An arginine projecting from a helix marked the binding site on the target, a co-chaperone DjlA N-terminal domain-containing protein from a Verrucomicrobiota bacterium. The starting nanobody met it with CDR2, while framework residues lay against a nearby target loop. All structures and outcomes here were computed, and none was measured in an experiment.

Target: MPSLIKKLFGKSDASAQKDGLTQPQREAIVDLLSYCMYADNFVFLAENRFITDTVAKFDWDPKIPFDQFSVRSIANARNATESQVYRDQFLASIRDRLDTAAVKGQALELCHELFLADGARSEEEDAMLQNLRKLLE

Starting nanobody: EVQLVESGGGLVQAGGSLRLSCAASGFIDSVIDDGWYRQAPGKQRVVVASIFLEDDTRYPDSVKGRFTISRDNAKNTVYLQMNSLKPEDTAVYYCAKMVVSRGRLKFHWGQGTQVTVSS

The predicted pose of the binder on its target:
Amino acid sequence: MPSLIKKLFGKSDASAQKDGLTQPQREAIVDLLSYCMYADNFVFLAENRFITDTVAKFDWDPKIPFDQFSVRSIANARNATESQVYRDQFLASIRDRLDTAAVKGQALELCHELFLADGARSEEEDAMLQNLRKLLE
Amino acid sequence: EVQLVESGGGLVQAGGSLRLSCAASGFIDSVIDDGWYRQAPGKQRVVVASIFLEDDTRYPDSVKGRFTISRDNAKNTVYLQMNSLKPEDTAVYYCAKMVVSRGRLKFHWGQGTQVTVSS
């Protein structure tokens, strides 16, 4: 199966280090994937590996240590599933940083692939994907 | 490198209890997540308990109130106390750990321990 990141960005010339994203967009994608990981209020290690594998393909800013960002992203996602106020603020921040239709589409496709990584999608995951599509549109 | 070894599985009557242990060895800078997972034959591996960071514990509804995850940091060991066991709890149980080691996130699985609950 071809990598979703490579599929979404197409095959540019030998710029494997260049992902066509800004750092706020990369951070927003990670935040969105962390949020999706809690669709059924549980963390699966297969889903965590998907996030780290996805980021390995980004031109992530080395001045922002990914391990520290990722822990904070997960904490925020966990809080967002338990508080409507945090959820609204977190999702709005994600939407604002995904600031083009192209990157919004890429982010939604990555969420779709995340849900497939842990096996068959549930009704809750389908509903979440539908709600995220409405939010980002 | 980090190795995880589960123990404490076995055969138990429905309604009984078991305590699983997951001993970690190797160098760890910090622990991000500890979890217990189970896999019944022909099914996918699913989470049954997790601790995020120091004390954010979560359980699926199927085991909530019956299973308890805990840590003993002095022994580098994570436990799963399983009470009121049911035949549907029969599975291979795995521990897993997300750690930071030398600035990188790493994921580790144990080898698994069989739990069989007879009616």

Residues are numbered sequentially along each chain, not by an antibody scheme, and every swap was in the binder.

Round 1 made F107T in CDR3, where the phenylalanine rested against target Leu45, Asn48, Arg49 and Thr52. The swap was predicted to be severely damaging. No reliable pose emerged, probably because threonine was too small to cover that patch.

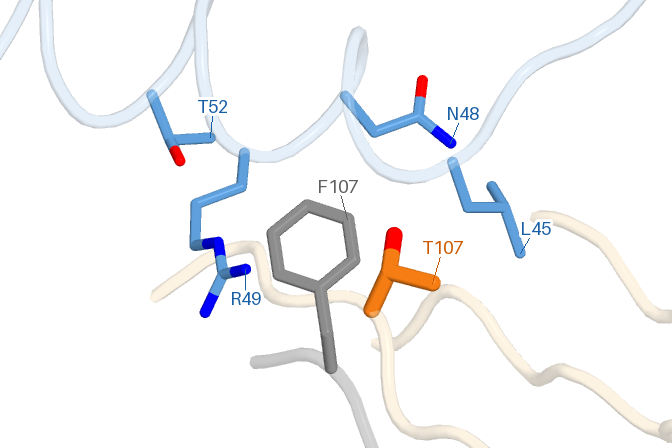
F107T near target Leu45, Asn48, Arg49 and Thr52, with the old side chain gray, the new one orange and target residues blue. Dashes in these pictures mark polar contacts in a single prediction; only those that persist from model to model count as bonds in the text.

Round 2 tried R104V at a CDR3 position with no lasting target contact. It was predicted to stabilize the complex and became the running best. Valine found no steady partner either, so its contacts did not explain the gain.

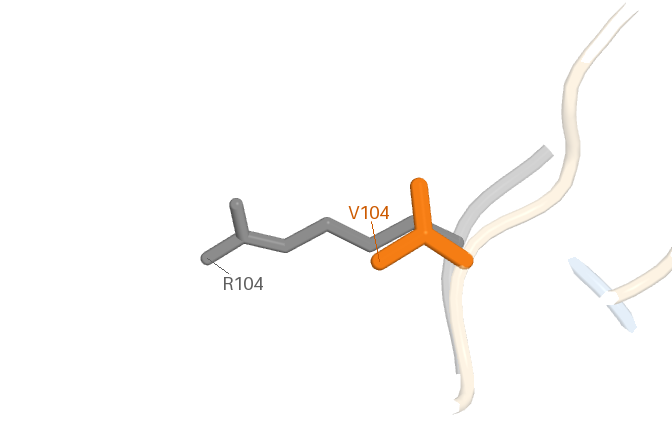
R104V, with no target residue close enough to draw.

In round 3, S30N/G103S changed a CDR1 serine without steady contacts and a CDR3 glycine that grazed target Asp67. The pair was predicted to be advantageous and was kept. Binder Asn30 stayed unengaged, while Ser103 brushed target Thr52 and Phe66. Binder Val100 now met target Asp67, and binder Val104 and Leu105 engaged target Thr52. CDR3 may have resettled, though neither swap was tested alone.

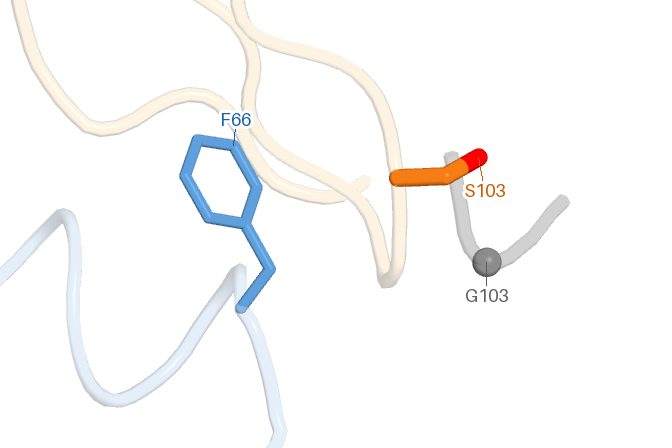
G103S near target Phe66, with the old binder laid onto the new pose.

Round 4 introduced M98L at a CDR3 methionine lightly touching target Met37, Tyr38 and Ile74. It was predicted to be tolerated, without benefit, and was not kept. Leucine still grazed the latter two, apparently a comparable hydrophobic filler.

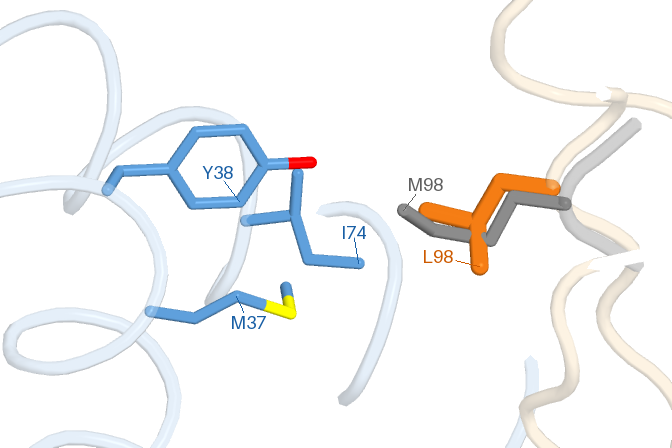
M98L near target Met37, Tyr38 and Ile74.

Round 5 combined D56G/F107Y. The CDR2 aspartate formed a salt bridge and a backbone hydrogen bond with target Arg78, and the phenylalanine had packing and a backbone hydrogen bond with target Asn48. Together the swaps were predicted to destabilize the complex greatly. Glycine kept the hydrogen bond but lost the salt bridge, while tyrosine lay against target Val43 and Asn48. Either the missing charge or the added hydroxyl could have been responsible.

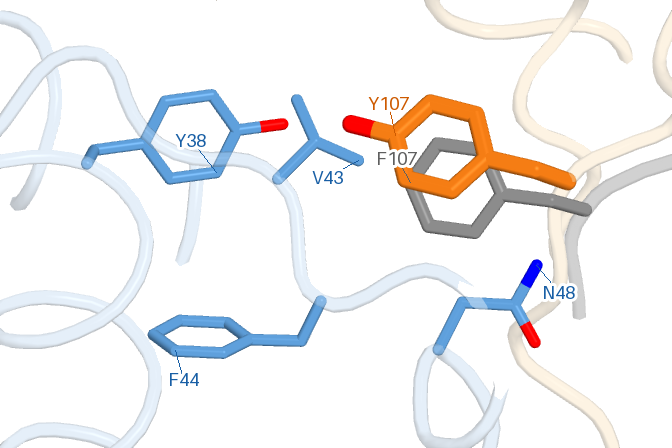
F107Y near target Tyr38, Val43, Phe44 and Asn48.

Round 6 brought L53I/R58Q/S101F. The leucine touched target Val71, and the serine skimmed target Phe66 and Asp67. The CDR2 arginine hydrogen-bonded to target Arg78, Asn79 and Thr81 and paired with target Glu82. The set was predicted to be highly damaging. The binder could not be placed confidently; disruption of the arginine's network was a plausible cause, but was not isolated.

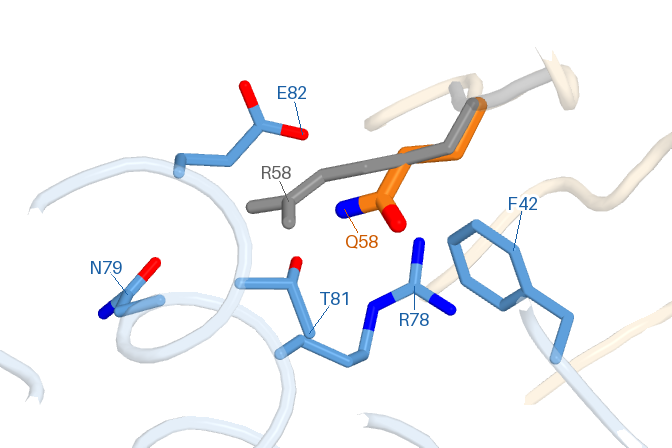
R58Q laid onto the earlier pose, near target Phe42, Arg78, Asn79, Thr81 and Glu82.

Round 7, M98V/S101H, replaced the methionine grazing target Met37, Tyr38 and Ile74 and the serine grazing target Phe66 and Asp67. A large destabilization was predicted. No dependable pose remained, which such light contacts did not explain.

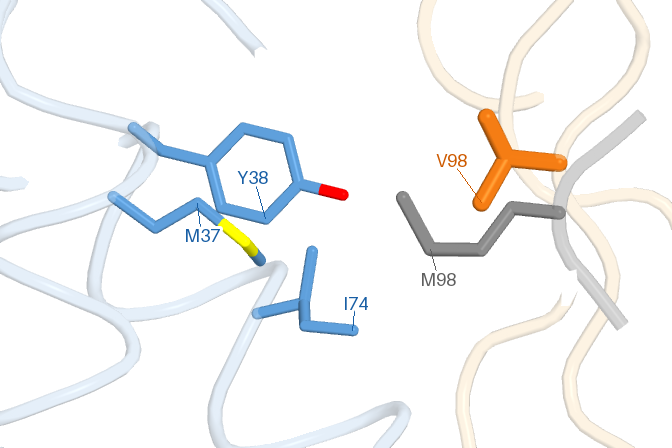
M98V near target Met37, Tyr38 and Ile74.

Round 8 repeated F107T, with the ring now leaning only on target Asn48. The swap was predicted to be tolerated, leaving the running best unchanged. Threonine hydrogen-bonded to that asparagine, and binder Leu105 reached target Ile74. With CDR3 holding on elsewhere, the ring probably mattered less than in round 1.

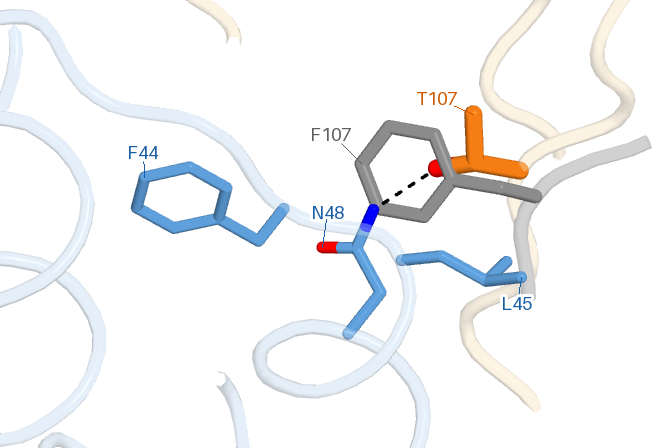
F107T near target Phe44, Leu45 and Asn48.

In round 9, D56W/R102T/F107A replaced the aspartate paired with target Arg78, a CDR3 arginine brushing target Pro65, Phe66 and Asp67, and the ring on target Asn48. This was predicted to destabilize the complex severely. No convincing pose formed. Trading a salt bridge for bulk may have hurt, as may shrinking the ring to a methyl group.

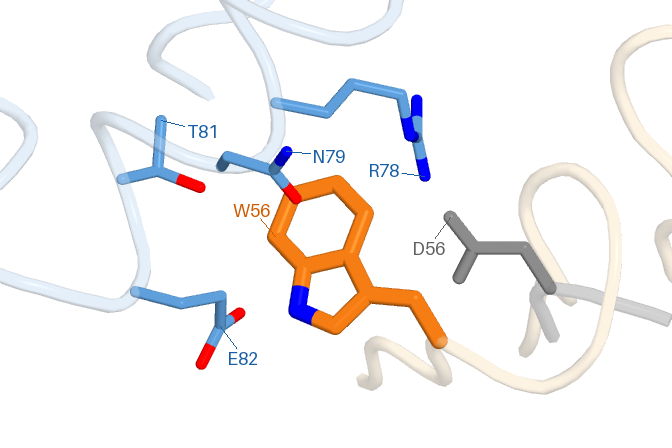
D56W near target Arg78, Asn79, Thr81 and Glu82.

Round 10 applied the reversal V104R to a valine now resting on target Thr52. It was predicted to be damaging. Arginine kept that contact, so the cause was unclear, although a compact, less flexible side chain may have steadied the loop.

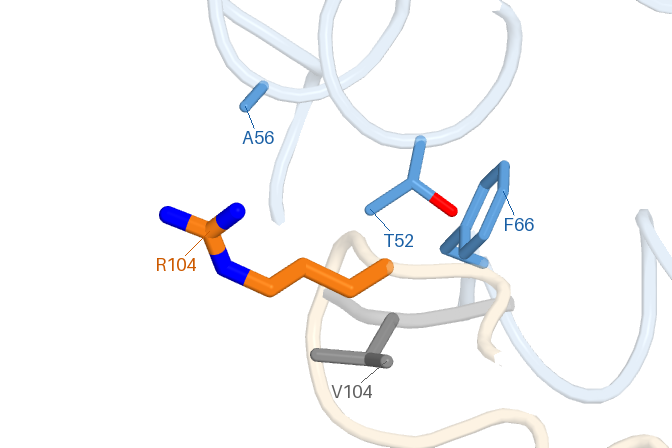
V104R near target Thr52, Ala56 and Phe66.

Round 11 tested R102N, where the arginine only skimmed target Pro65, Phe66 and Asp67. Predicted to stabilize the complex, it joined the running best. Binder Asn102 and Ser103 both gained backbone hydrogen bonds to target Asp67. Asparagine suits tight turns and may have helped the backbone face that carboxylate.

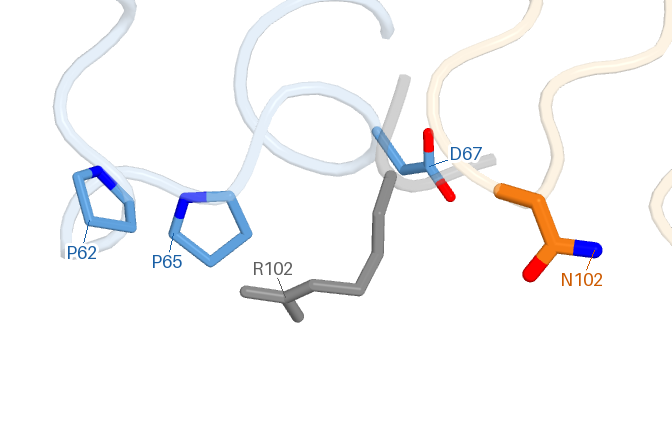
R102N near target Pro62, Pro65 and Asp67.

Round 12 made F52L/K106E/F107V. Binder Phe52 in CDR2 covered target Val71, Ile74, Ala75 and Arg78, the lysine grazed target Asn48, and binder Phe107 touched target Met37 and Asn48. The combination was predicted to be very damaging. It yielded no reliable pose, perhaps because two aromatic surfaces went at once, though the charge reversal could also have contributed.

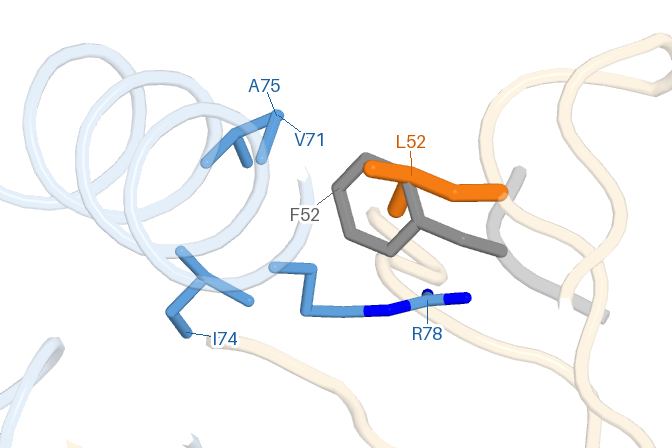
F52L near target Val71, Ile74, Ala75 and Arg78.

Round 13 took F107V alone, removing the ring from target Met37 and Asn48. It was predicted to destabilize the complex, though less than the triple swap. Valine touched target Leu45 and Asn48 without a hydrogen bond, and both backbone bonds to target Asp67 vanished. It seemingly offered neither phenylalanine's reach nor the polar grip of the similarly sized threonine.

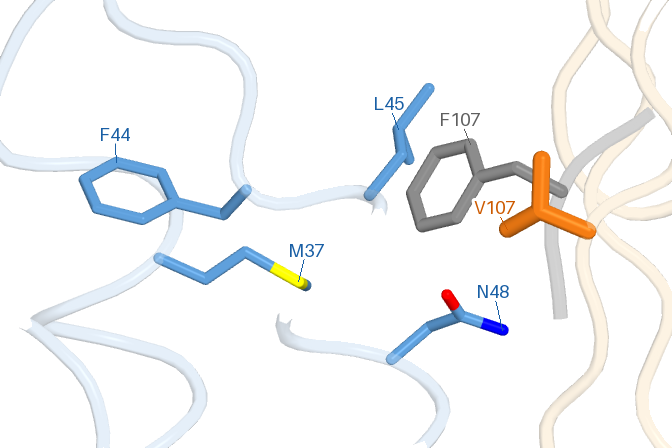
F107V near target Met37, Phe44, Leu45 and Asn48.

Round 14 returned to M98L, with the methionine just reaching target Tyr38 and Ile74. The prediction was again neutral, and the running best stood. Leucine made the same faint contacts, consistent with an even exchange.

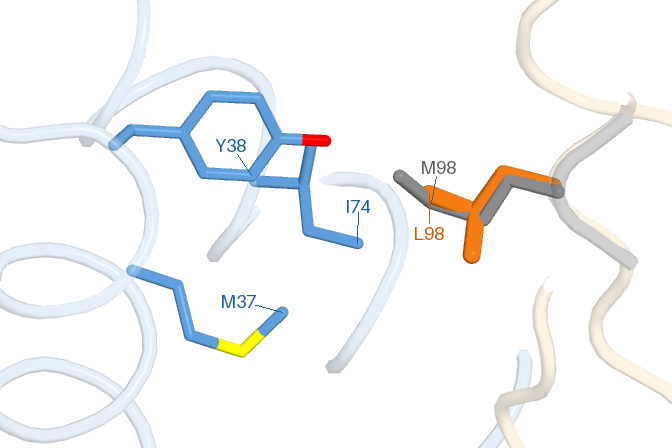
M98L beside target Met37, Tyr38 and Ile74.

Round 15 joined D33E/M98L/F107T. The CDR1 aspartate formed a salt bridge with target Arg78, the methionine grazed target Tyr38 and Ile74, and the phenylalanine met target Met37 and Asn48. The trio was predicted to be advantageous and was carried forward. Glutamate kept the salt bridge and added packing and a hydrogen bond with target Tyr38. Leucine's contacts stayed light, threonine hydrogen-bonded to target Asn48, and the framework gained contacts with target Asn41 and Phe42. Glutamate's extra reach was a plausible reason, since the other swaps had been neutral singly, but it was never tested alone.

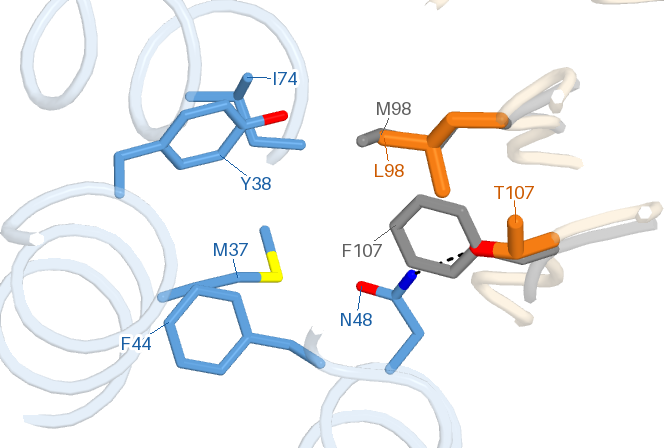
F107T and M98L near target Met37, Tyr38, Phe44, Asn48 and Ile74.

In round 16, K106E reversed the charge of a CDR3 lysine in slight contact with target Asn48. It was predicted to be tolerated but no better, and was dropped. Glutamate had no steady partner, suggesting that charge mattered little here.

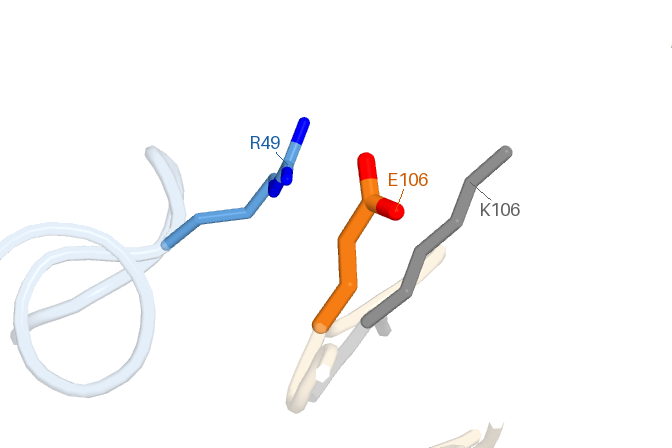
K106E near target Arg49.

Round 17 tried S103L, where the serine lay against target Phe66 and made a backbone hydrogen bond to target Asp67. The swap was predicted to be damaging. Leucine reached target Val55, Trp60 and Phe66, but binder positions 102 and 103 both lost their bonds to target Asp67. The extra hydrophobic contact apparently did not repay that loss.

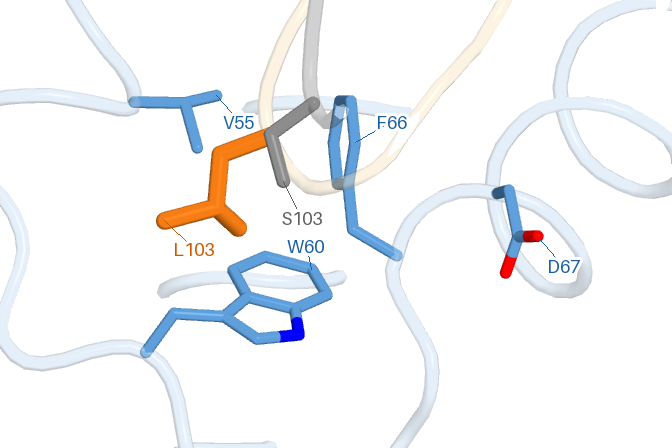
S103L near target Val55, Trp60, Phe66 and Asp67.

The overall best came from round 15 and carried S30N/D33E/M98L/R102N/G103S/R104V/F107T. It was predicted to form a far more stable complex than the starting nanobody, with a confidently modelled interface.

Final nanobody: EVQLVESGGGLVQAGGSLRLSCAASGFIDNVIEDGWYRQAPGKQRVVVASIFLEDDTRYPDSVKGRFTISRDNAKNTVYLQMNSLKPEDTAVYYCAKLVVSNSVLKTHWGQGTQVTVSS

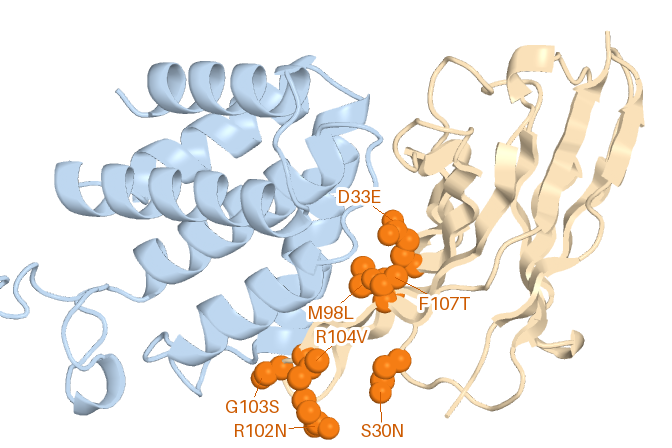
The whole final complex, with the target pale blue, the binder pale orange and side chains that differ from the start as orange spheres.

The predictions favored a binder that surrounded target Arg78: Glu33 for a salt bridge and a reach to target Tyr38, Phe52 for aromatic cover of the helix, Asp56 alongside, and Arg58 extending to target Glu82. Binder positions 52, 56 and 58 were changed only in combinations, all predicted to be very damaging. The binder's framework, including Tyr37, residues 44 to 47 and Trp109, held the target loop from Asn41 to Leu45.

In CDR3, the predictions favored small polar Asn102 and Ser103 making backbone bonds to target Asp67, and compact Val104 with Leu105 at target Thr52. Binder position 98 accepted methionine or leucine, and 106 either charge. Position 107 suited phenylalanine, or threonine bonded to target Asn48 once CDR3 had gained other contacts. The swaps to avoid were those placing leucine at 103, arginine at 102 or 104, or valine at 107.